# Nanobody variants against UPF0297 protein JR334_04870

Target, UPF0297 protein JR334_04870: MPEEFESTMQFSSEELQEEKVREVIKQVFEALEEKGYSPANQLVGYLLSGDPAYITSYNNARTIISTLERDEIVKVLLNSYLRTKTASE

Starting nanobody, numbered sequentially along the chain: QVQLVETGGGLVQPGGSLRLSCTASGFTVIDYDMNWVRQAPGKGLEWLSSIWKNSDITTYADSVKGRFTISRDNAKNTLYLQMNSLQPDDTAVYFCARLRSFSNPNGKDYWGQGTQVTVSS

This is the structural model for those sequences.
């Protein structure tokens, strides 16, 4: 009973965190695009270096992305790509 | 030690408004990202909104953007969710939560007991 509840909450927590991270990535992408950057290039630069200067300060994008760990962001991106490719097949 | 207590749920008519409160003890809410989550009958958990630590920056799921507003009162150590234009589909148990990041597998998630919101005529 406690183990079943705890396991269920842990699984749900991971899905909730994924949704939160996806929203952050969307906001950052839109801010970069609006400021005329290539969002993919800037995000790759940030993810590889950890230097927040790659991310515009417009719409709080730099502040928001800095609240996430970079490995969290990478995990969510990979899961979205692999899950979407699997689902569309 | 860490405790979250939600209040403010109830029965409301479609189009109505409701404000939920979540009082925290055992930690200071501004030091953590804080979240609202709901679970509709027979469904899984749905993330609704976050307010980011050490800031007033907020994010929302598309399903509630423009209708729901998350806020924090640091003096009262309390999180709020203002819900406007409520519809029957908003019927759910609403939880506040302090969720661990993927990067901290040794962290713990903390949940309140939940508060029932029912939107019905």
């Amino acid at each position: 009973m406690p183990e079943e509840f705890e396991s269920t909450m842990q699984f749900s927590s991971e899905e909730l965190q994924e949704e939160k991270v996806r929203e952050v990535i969307k906001q950052v992408f839109e801010a970069l695009e609006e400021k005329g950057y290539s969002p993919a290039n800037q995000l790759v630069g940030y993810l590889l270096s950890g230097d927040p200067a790659y991310i515009t300060s417009y719409n709080n994008a730099r502040t928001i992305i800095s609240t996430l760990e970079r490995d969290e962001i990478v995990k969510v991106l990979l899961n979205s790509y692999l899950r979407t490719k699997t689902a569309s097949e | 030690q860490v405790q979250l207590v939600e209040t403010g749920g109830g029965l409301v008519q479609p189009g109505g408004s409701l404000r939920l409160s979540c009082t925290a003890s055992g930690f200071t809410v501004i030091d953590y990202d804080m979240n609202w989550v709901r679970q509709a009958p027979g469904k899984g958990l749905e993330w609704l909104s976050s307010i980011w630590k050490n800031s007033d920056i907020t994010t929302y799921a598309d399903s509630v953007k423009g209708r729901f507003t998350i806020s924090r009162d640091n003096a009262k150590n309390t999180l709020y969710l203002q819900m406007n234009s409520l519809q029957p589909d908003d019927t759910a148990v609403y939880f506040c939560a302090r969720l661990r990041s993927f990067s901290n597998p040794n962290g713990k998630d903390y949940w309140g007991q939940g508060t029932q919101v029912t939107v019905s005529s």

All structures and binding effects were computed rather than measured.

## CDR2 and the base of CDR3

The first candidate combined W52D in CDR2 with D109N in CDR3 and came out ahead of the starting design in the prediction. The bulky W52 had lain against target K20, V24, T67 and L68, whereas the small aspartate touched only T67. N109 kept the hydrogen bond to target S13. Binder I57 and T59 gained packing against target T67 and V24, respectively, and binder W47 gained a backbone hydrogen bond with target E19, although salt bridges to target K20 and E23 were lost. Removing the indole may have let neighbouring residues settle closer. This candidate became the template, the design on which further mutations were made.

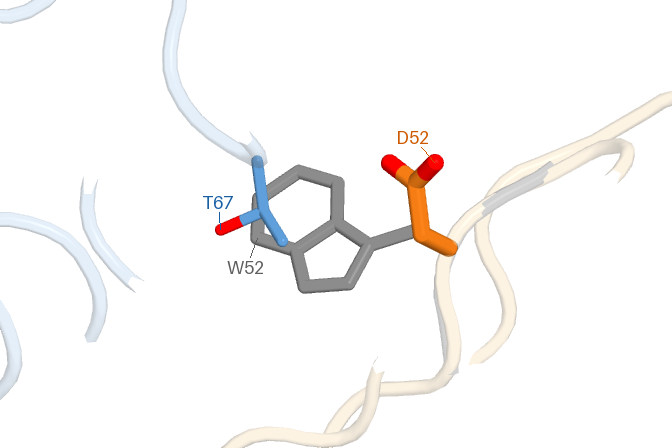
W52D beside target T67, with the old binder laid onto the new pose, the old side chain in gray, the new one in orange and the target residue in blue. Throughout, dashed lines are the polar contacts of just the one model drawn; the description keeps to bonds found in a majority of the models.

Restoring the aspartate with N109D raised predicted affinity further. Both side chains hydrogen-bonded to target S13, so the contacts did not explain the difference, although a carboxylate may accept that bond more strongly than an amide. The candidate became the template. It differed from the start only by W52D, which isolated that mutation as favorable.

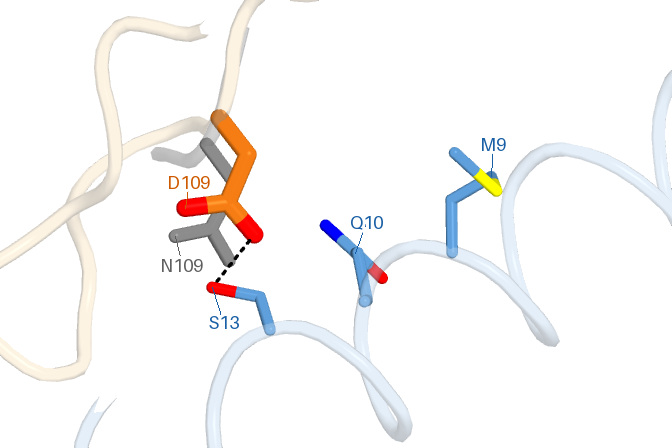
N109D with target M9, Q10 and S13.

## The CDR2 strand and the CDR3 loop

With T59F, F102N and D109L together, predicted binding was much weaker, and the template was retained. F59 extended the threonine's contacts with target V24 and I64 to E23 and Q27. N102 lay against target E69 and E72, giving up the phenyl ring's contacts with Q17 and V76. L109 touched target M9 and S13, but its side chain could not form the hydrogen bond to S13. The whole pose also shifted, so no single mutation could be blamed.

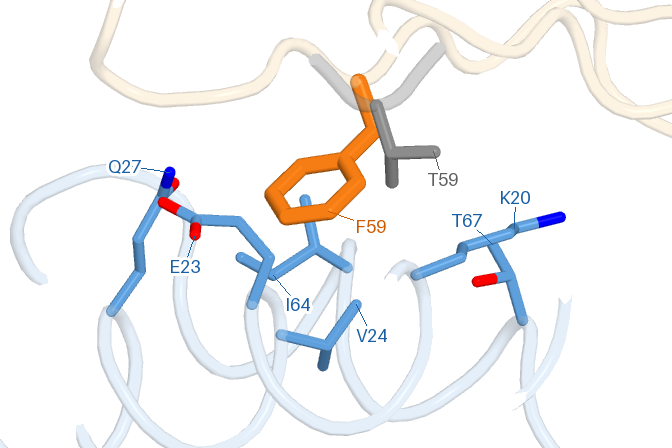
T59F among target K20, E23, V24, Q27, I64 and T67.

The pair D33Q, in CDR1, and T59N came out behind in the prediction and was dropped. D33 had only grazed target K20, whereas Q33 hydrogen-bonded to it and to the backbone of target T67. N59 stayed against target V24 and I64 and also bonded to T67. However, packing was lost between binder W47 and target E19, and between binder S50 and target K20. The added polar bonds may not have repaid that loss and the cost of shedding water from the amides.

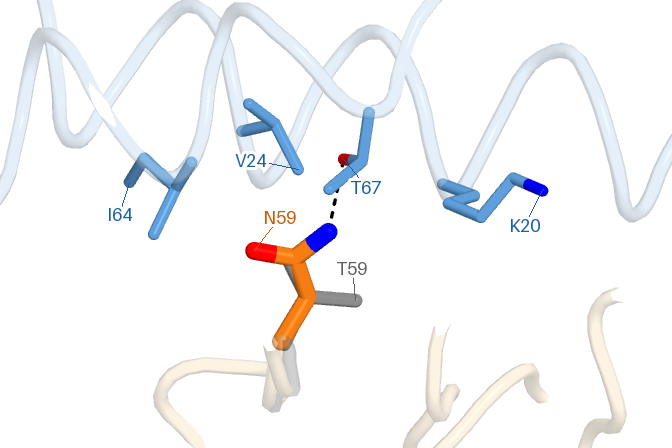
T59N with target K20, V24, I64 and T67.

The next candidate carried D52K, F102L and D109S, and predicted affinity rose. K52 kept the contact with target T67 and added a hydrogen bond to its backbone, a natural partner for a long side chain ending in a donor. L102 left target V76 but lay among E14, Q17, E18 and E72, with backbone hydrogen bonds to E72 and K75. S109 retained the bond to target S13 and added a backbone hydrogen bond to Q10. Nearby, binder R100 formed a salt bridge with target E14, and binder S101 bonded to target E72, suggesting that CDR3 was better seated as a whole. All three mutations entered the template.

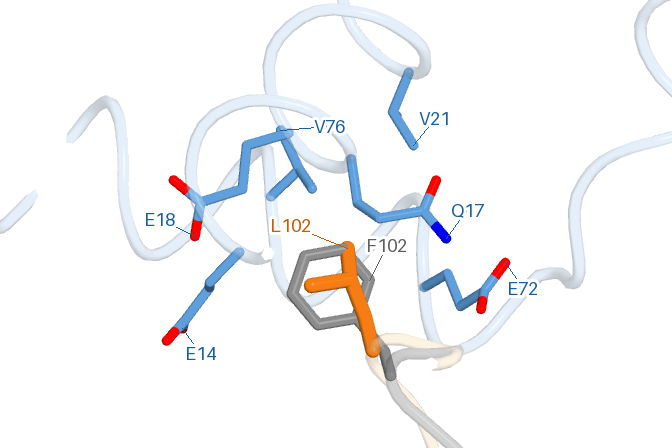
F102L among target E14, Q17, E18, V21, E72 and V76.

Changing consecutive CDR3 residues with R100G, S101F and L102Y was expected to reduce affinity sharply. G100 kept the backbone hydrogen bond to target Q17 but lost the salt bridge to E14. F101 gave up the bond to target E72 and merely brushed Q17. Y102 packed broadly and bonded to target E18 and N79, but lacked the leucine's backbone bonds to E72 and K75. The lost charge pair, a more flexible glycine and the added aromatic bulk could each have contributed. None of the mutations was kept.

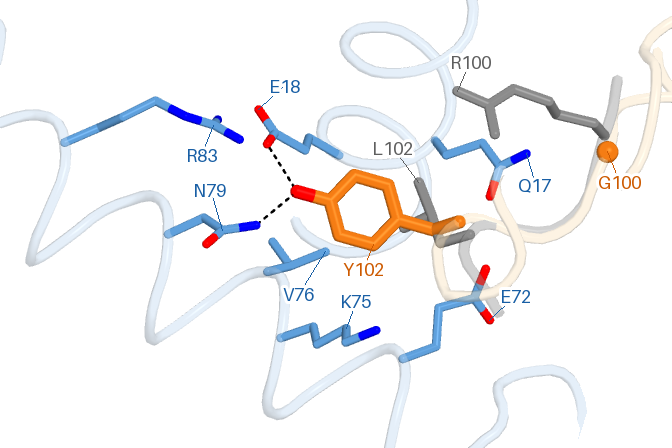
L102Y and R100G with target residues including Q17, E18, E72, K75 and N79.

## Around target K20

Predicted binding was weaker with S50Y and K108N, and the template stayed as it was. In CDR2, S50 had both touched and hydrogen-bonded to target K20. The tyrosine kept the packing but bonded to the backbone of target T67 instead, and binder T59 lost contact with target V24. Binder position 108 went from a marginal contact with target Q10 to no stable contact. Crowding by the ring was a plausible cause, though the mutations were not tested apart.

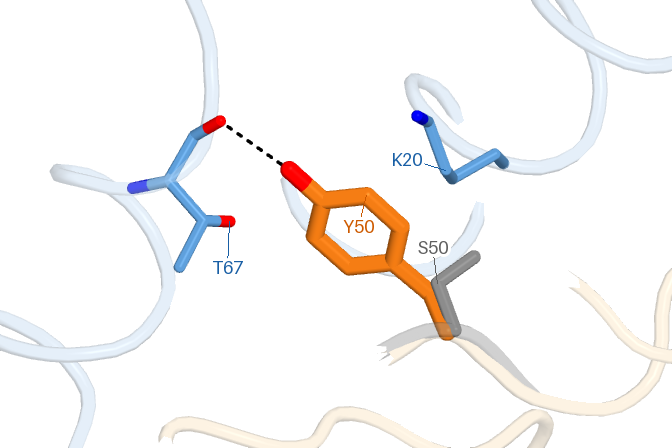
S50Y beside target K20 and T67.

S50D alone lowered predicted affinity and was set aside. The aspartate still lay against target K20 and replaced the serine's hydrogen bond with a salt bridge. Such a pair looks attractive, but a carboxylate is costly to strip of water, and a small neutral hydroxyl may have satisfied the lysine more cheaply.

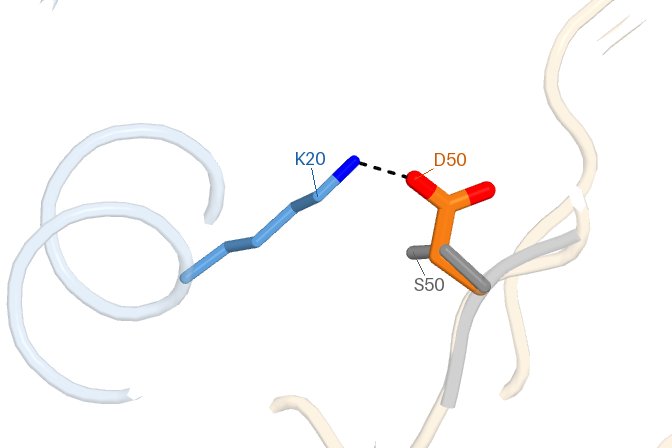
S50D beside target K20.

## CDR3 and the neighbouring loops

A candidate with N35Y in CDR1 and L102H came out about level in the prediction, leaving the template unchanged. Like the asparagine, Y35 stayed at the margin, only brushing target K20 and now Q17. H102 exchanged the leucine's contacts with target E14, Q17 and E18 for packing along E69, D71 and E72 and a hydrogen bond to D71. The leucine's backbone bonds and the hydrogen bonds of binder S101 and S103 disappeared. The histidine's fit to this acidic patch may have offset those losses.

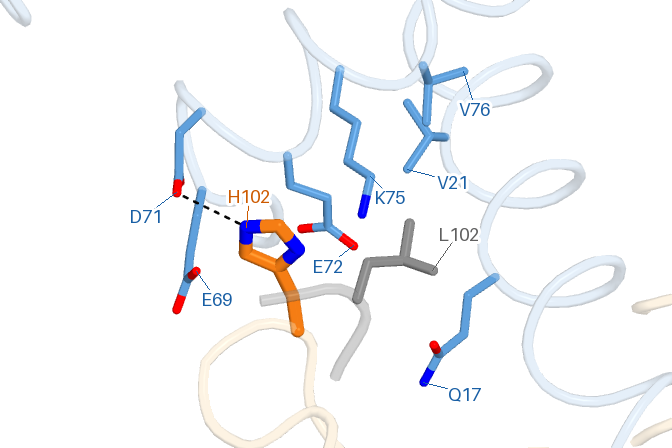
L102H with target residues including Q17, E69, D71 and E72.

S101A with S109N left predicted affinity essentially unchanged and was not adopted. The alanine could not hydrogen-bond to target E72, and binder S103 lost its bond to target D71. N109 kept the bond to target S13 but not the backbone bond to Q10. The lost bonds therefore appeared dispensable in this setting.

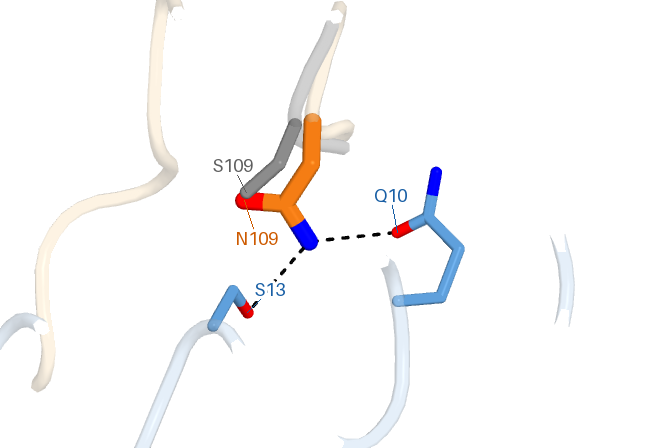
S109N beside target Q10 and S13.

The conservative pair I57V and S103T was expected to make little difference to affinity. V57 touched target T63 and T67 as the isoleucine had. T103 kept the hydrogen bond to target D71 and added packing against D71 and E72, while binder K52 gained a salt bridge with target E69. Both replacements preserved the original chemistry, and the extra contacts brought no evident advantage. The template was retained.

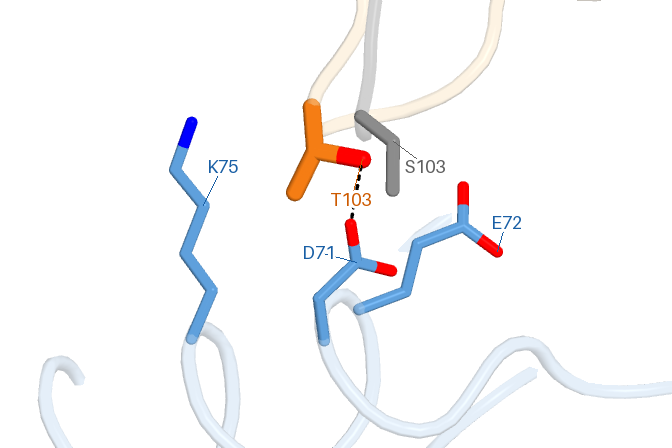
S103T with target D71, E72 and K75.

Introducing tyrosines through R100Y and S109Y weakened predicted binding. Y100 lay against target Q10, S13 and E14 but could not replace the arginine's salt bridge. Y109 spread over target M9, Q10 and S13 and bonded to the backbone of E6 and Q10, giving up the serine's hydrogen bond to S13. This largely polar stretch of the target seemed to favor specific polar partners over added aromatic surface. Neither mutation was carried forward.

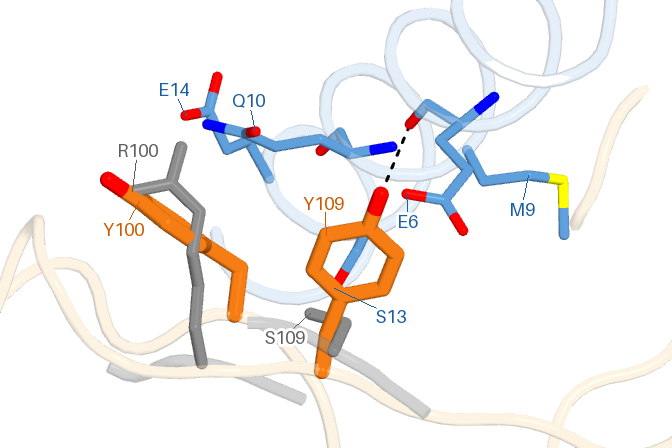
S109Y and R100Y with target E6, M9, Q10, S13 and E14.

## The target helices facing CDR2 and CDR3

When T58L and T59Y were made in CDR2, predicted affinity fell steeply, and both were discarded. Binder position 58 hardly reached target I64 with either side chain. Y59 retained contact with target V24 and I64 but lost T67, and binder S50 no longer packed against target K20. Together with the earlier F59 candidate, this suggested that a ring fitted poorly where the compact threonine sat, although neither ring was tested alone.

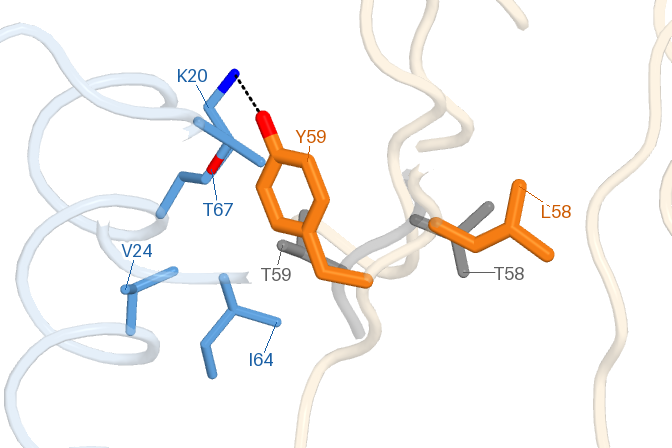
T59Y and T58L with target K20, V24, I64 and T67.

The single mutation S109T left predicted binding about the same. Threonine kept the hydrogen bond to target S13 and added packing there, while the backbone bond to Q10 was lost. Binder L99 gained contact with target L16. Either small hydroxyl side chain seemed adequate, and the template kept serine.

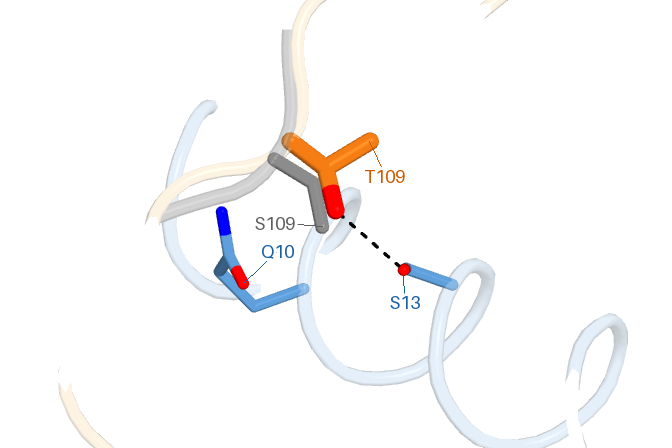
S109T beside target Q10 and S13.

The CDR3 combination of L99M, S103Y and S109H came out far behind in the prediction and was not kept. M99 still touched target Q17 but moved from S13 to L16. Y103 rested against target D71 without the serine's hydrogen bond, whereas H109 preserved the bond to target S13. Binder S101 and L102 lost their bonds to target E72, and binder W47 lost packing against target E19. The larger side chains may together have unsettled the loop, but their separate effects were unresolved.

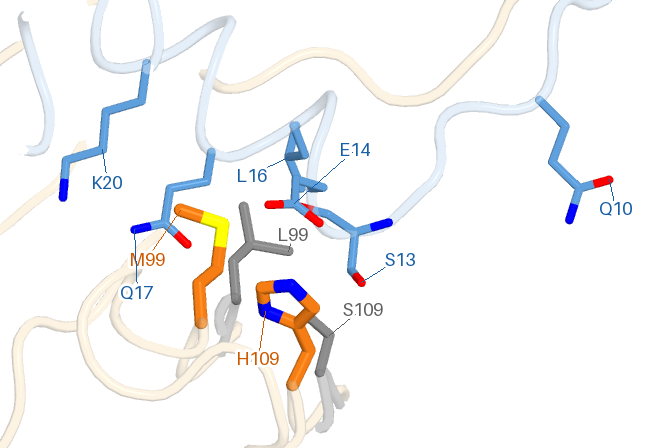
L99M and S109H with target Q10, S13, E14, L16, Q17 and K20.

Returning to phenylalanine with L102F was expected to reduce affinity, so leucine stayed. The ring touched target E14, Q17, E18 and E72, as leucine had, and also reached V76. However, the backbone hydrogen bonds to target E72 and K75 were lost, along with the bond from binder S101 to E72. This isolated a preference for leucine over phenylalanine. The ring may have displaced the loop without offering the compensating polar bond seen with histidine.

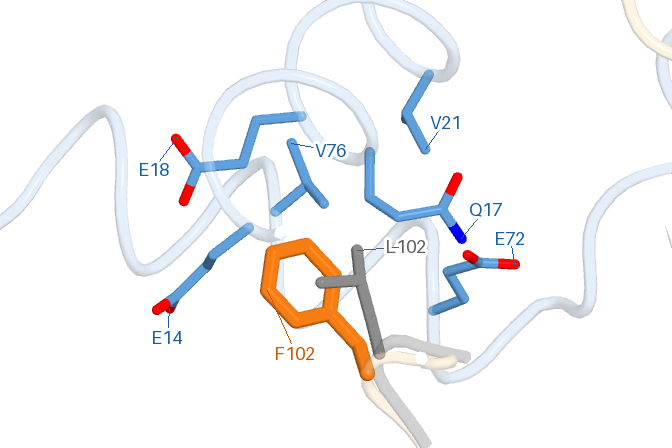
L102F among target E14, Q17, E18, V21, E72 and V76.

With I57Q alone, in CDR2, predicted binding was much weaker, and the template was retained. Isoleucine had spanned target T63 and T67, whereas glutamine touched only T63. Since valine had preserved both contacts in a candidate with little predicted change, the site appeared to need a branched, nonpolar side chain against these threonines, which lie one helical turn apart.

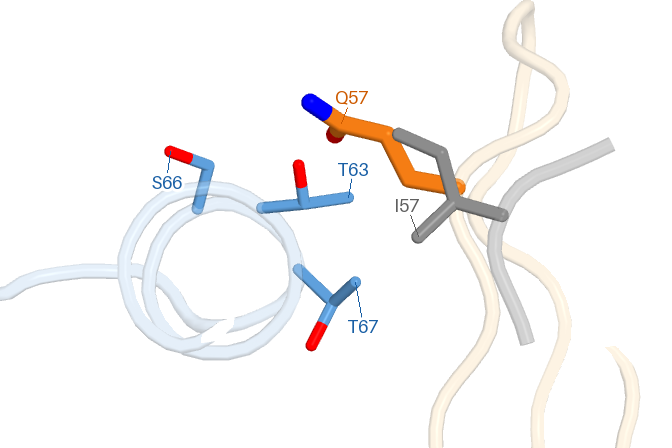
I57Q with target T63, S66 and T67.

## The whole interface

The best design overall was the template established by D52K, F102L and D109S. It differed from the start by W52K, F102L and D109S and came out far ahead of it in the prediction, with a confidently modelled interface.

Final nanobody: QVQLVETGGGLVQPGGSLRLSCTASGFTVIDYDMNWVRQAPGKGLEWLSSIKKNSDITTYADSVKGRFTISRDNAKNTLYLQMNSLQPDDTAVYFCARLRSLSNPNGKSYWGQGTQVTVSS

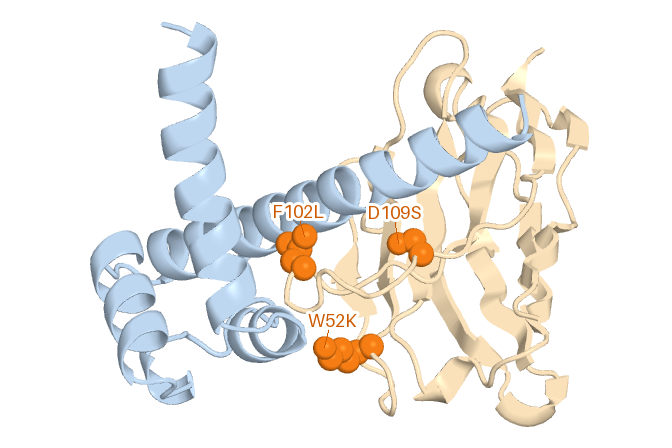
The final complex, with the target in pale blue, the binder in pale orange and the side chains changed by W52K, F102L and D109S as orange spheres.

The predictions favored a binder that engaged this helical target through its framework, CDR2 and CDR3 together. In the framework, which was not varied, V37, L45 and W111 covered target L16, W47 lay along target E19, K20 and E23, and D62 paired with target K26. In CDR2, the preferred residues were a small neutral serine at 50 facing target K20, isoleucine or valine at 57 across target T63 and T67, and a compact threonine at 59. At binder position 52, aspartate was preferred to tryptophan, and the best design carried a lysine that reached the backbone of target T67.

In CDR3, the predictions favored keeping arginine at 100 opposite target E14, and leucine at 102 between target Q17 and E72, with histidine a possible alternative. Binder position 109 was best served by a small polar residue able to hydrogen-bond to target S13. The clearest mutations to avoid, each tested alone, were I57Q, S50D and L102F. Aromatic residues at binder positions 50, 59, 100, 101, 103 and 109 appeared only in candidates with weaker predicted binding, though always alongside other mutations. Added bulk or an extra polar bond did not by itself ensure higher predicted affinity.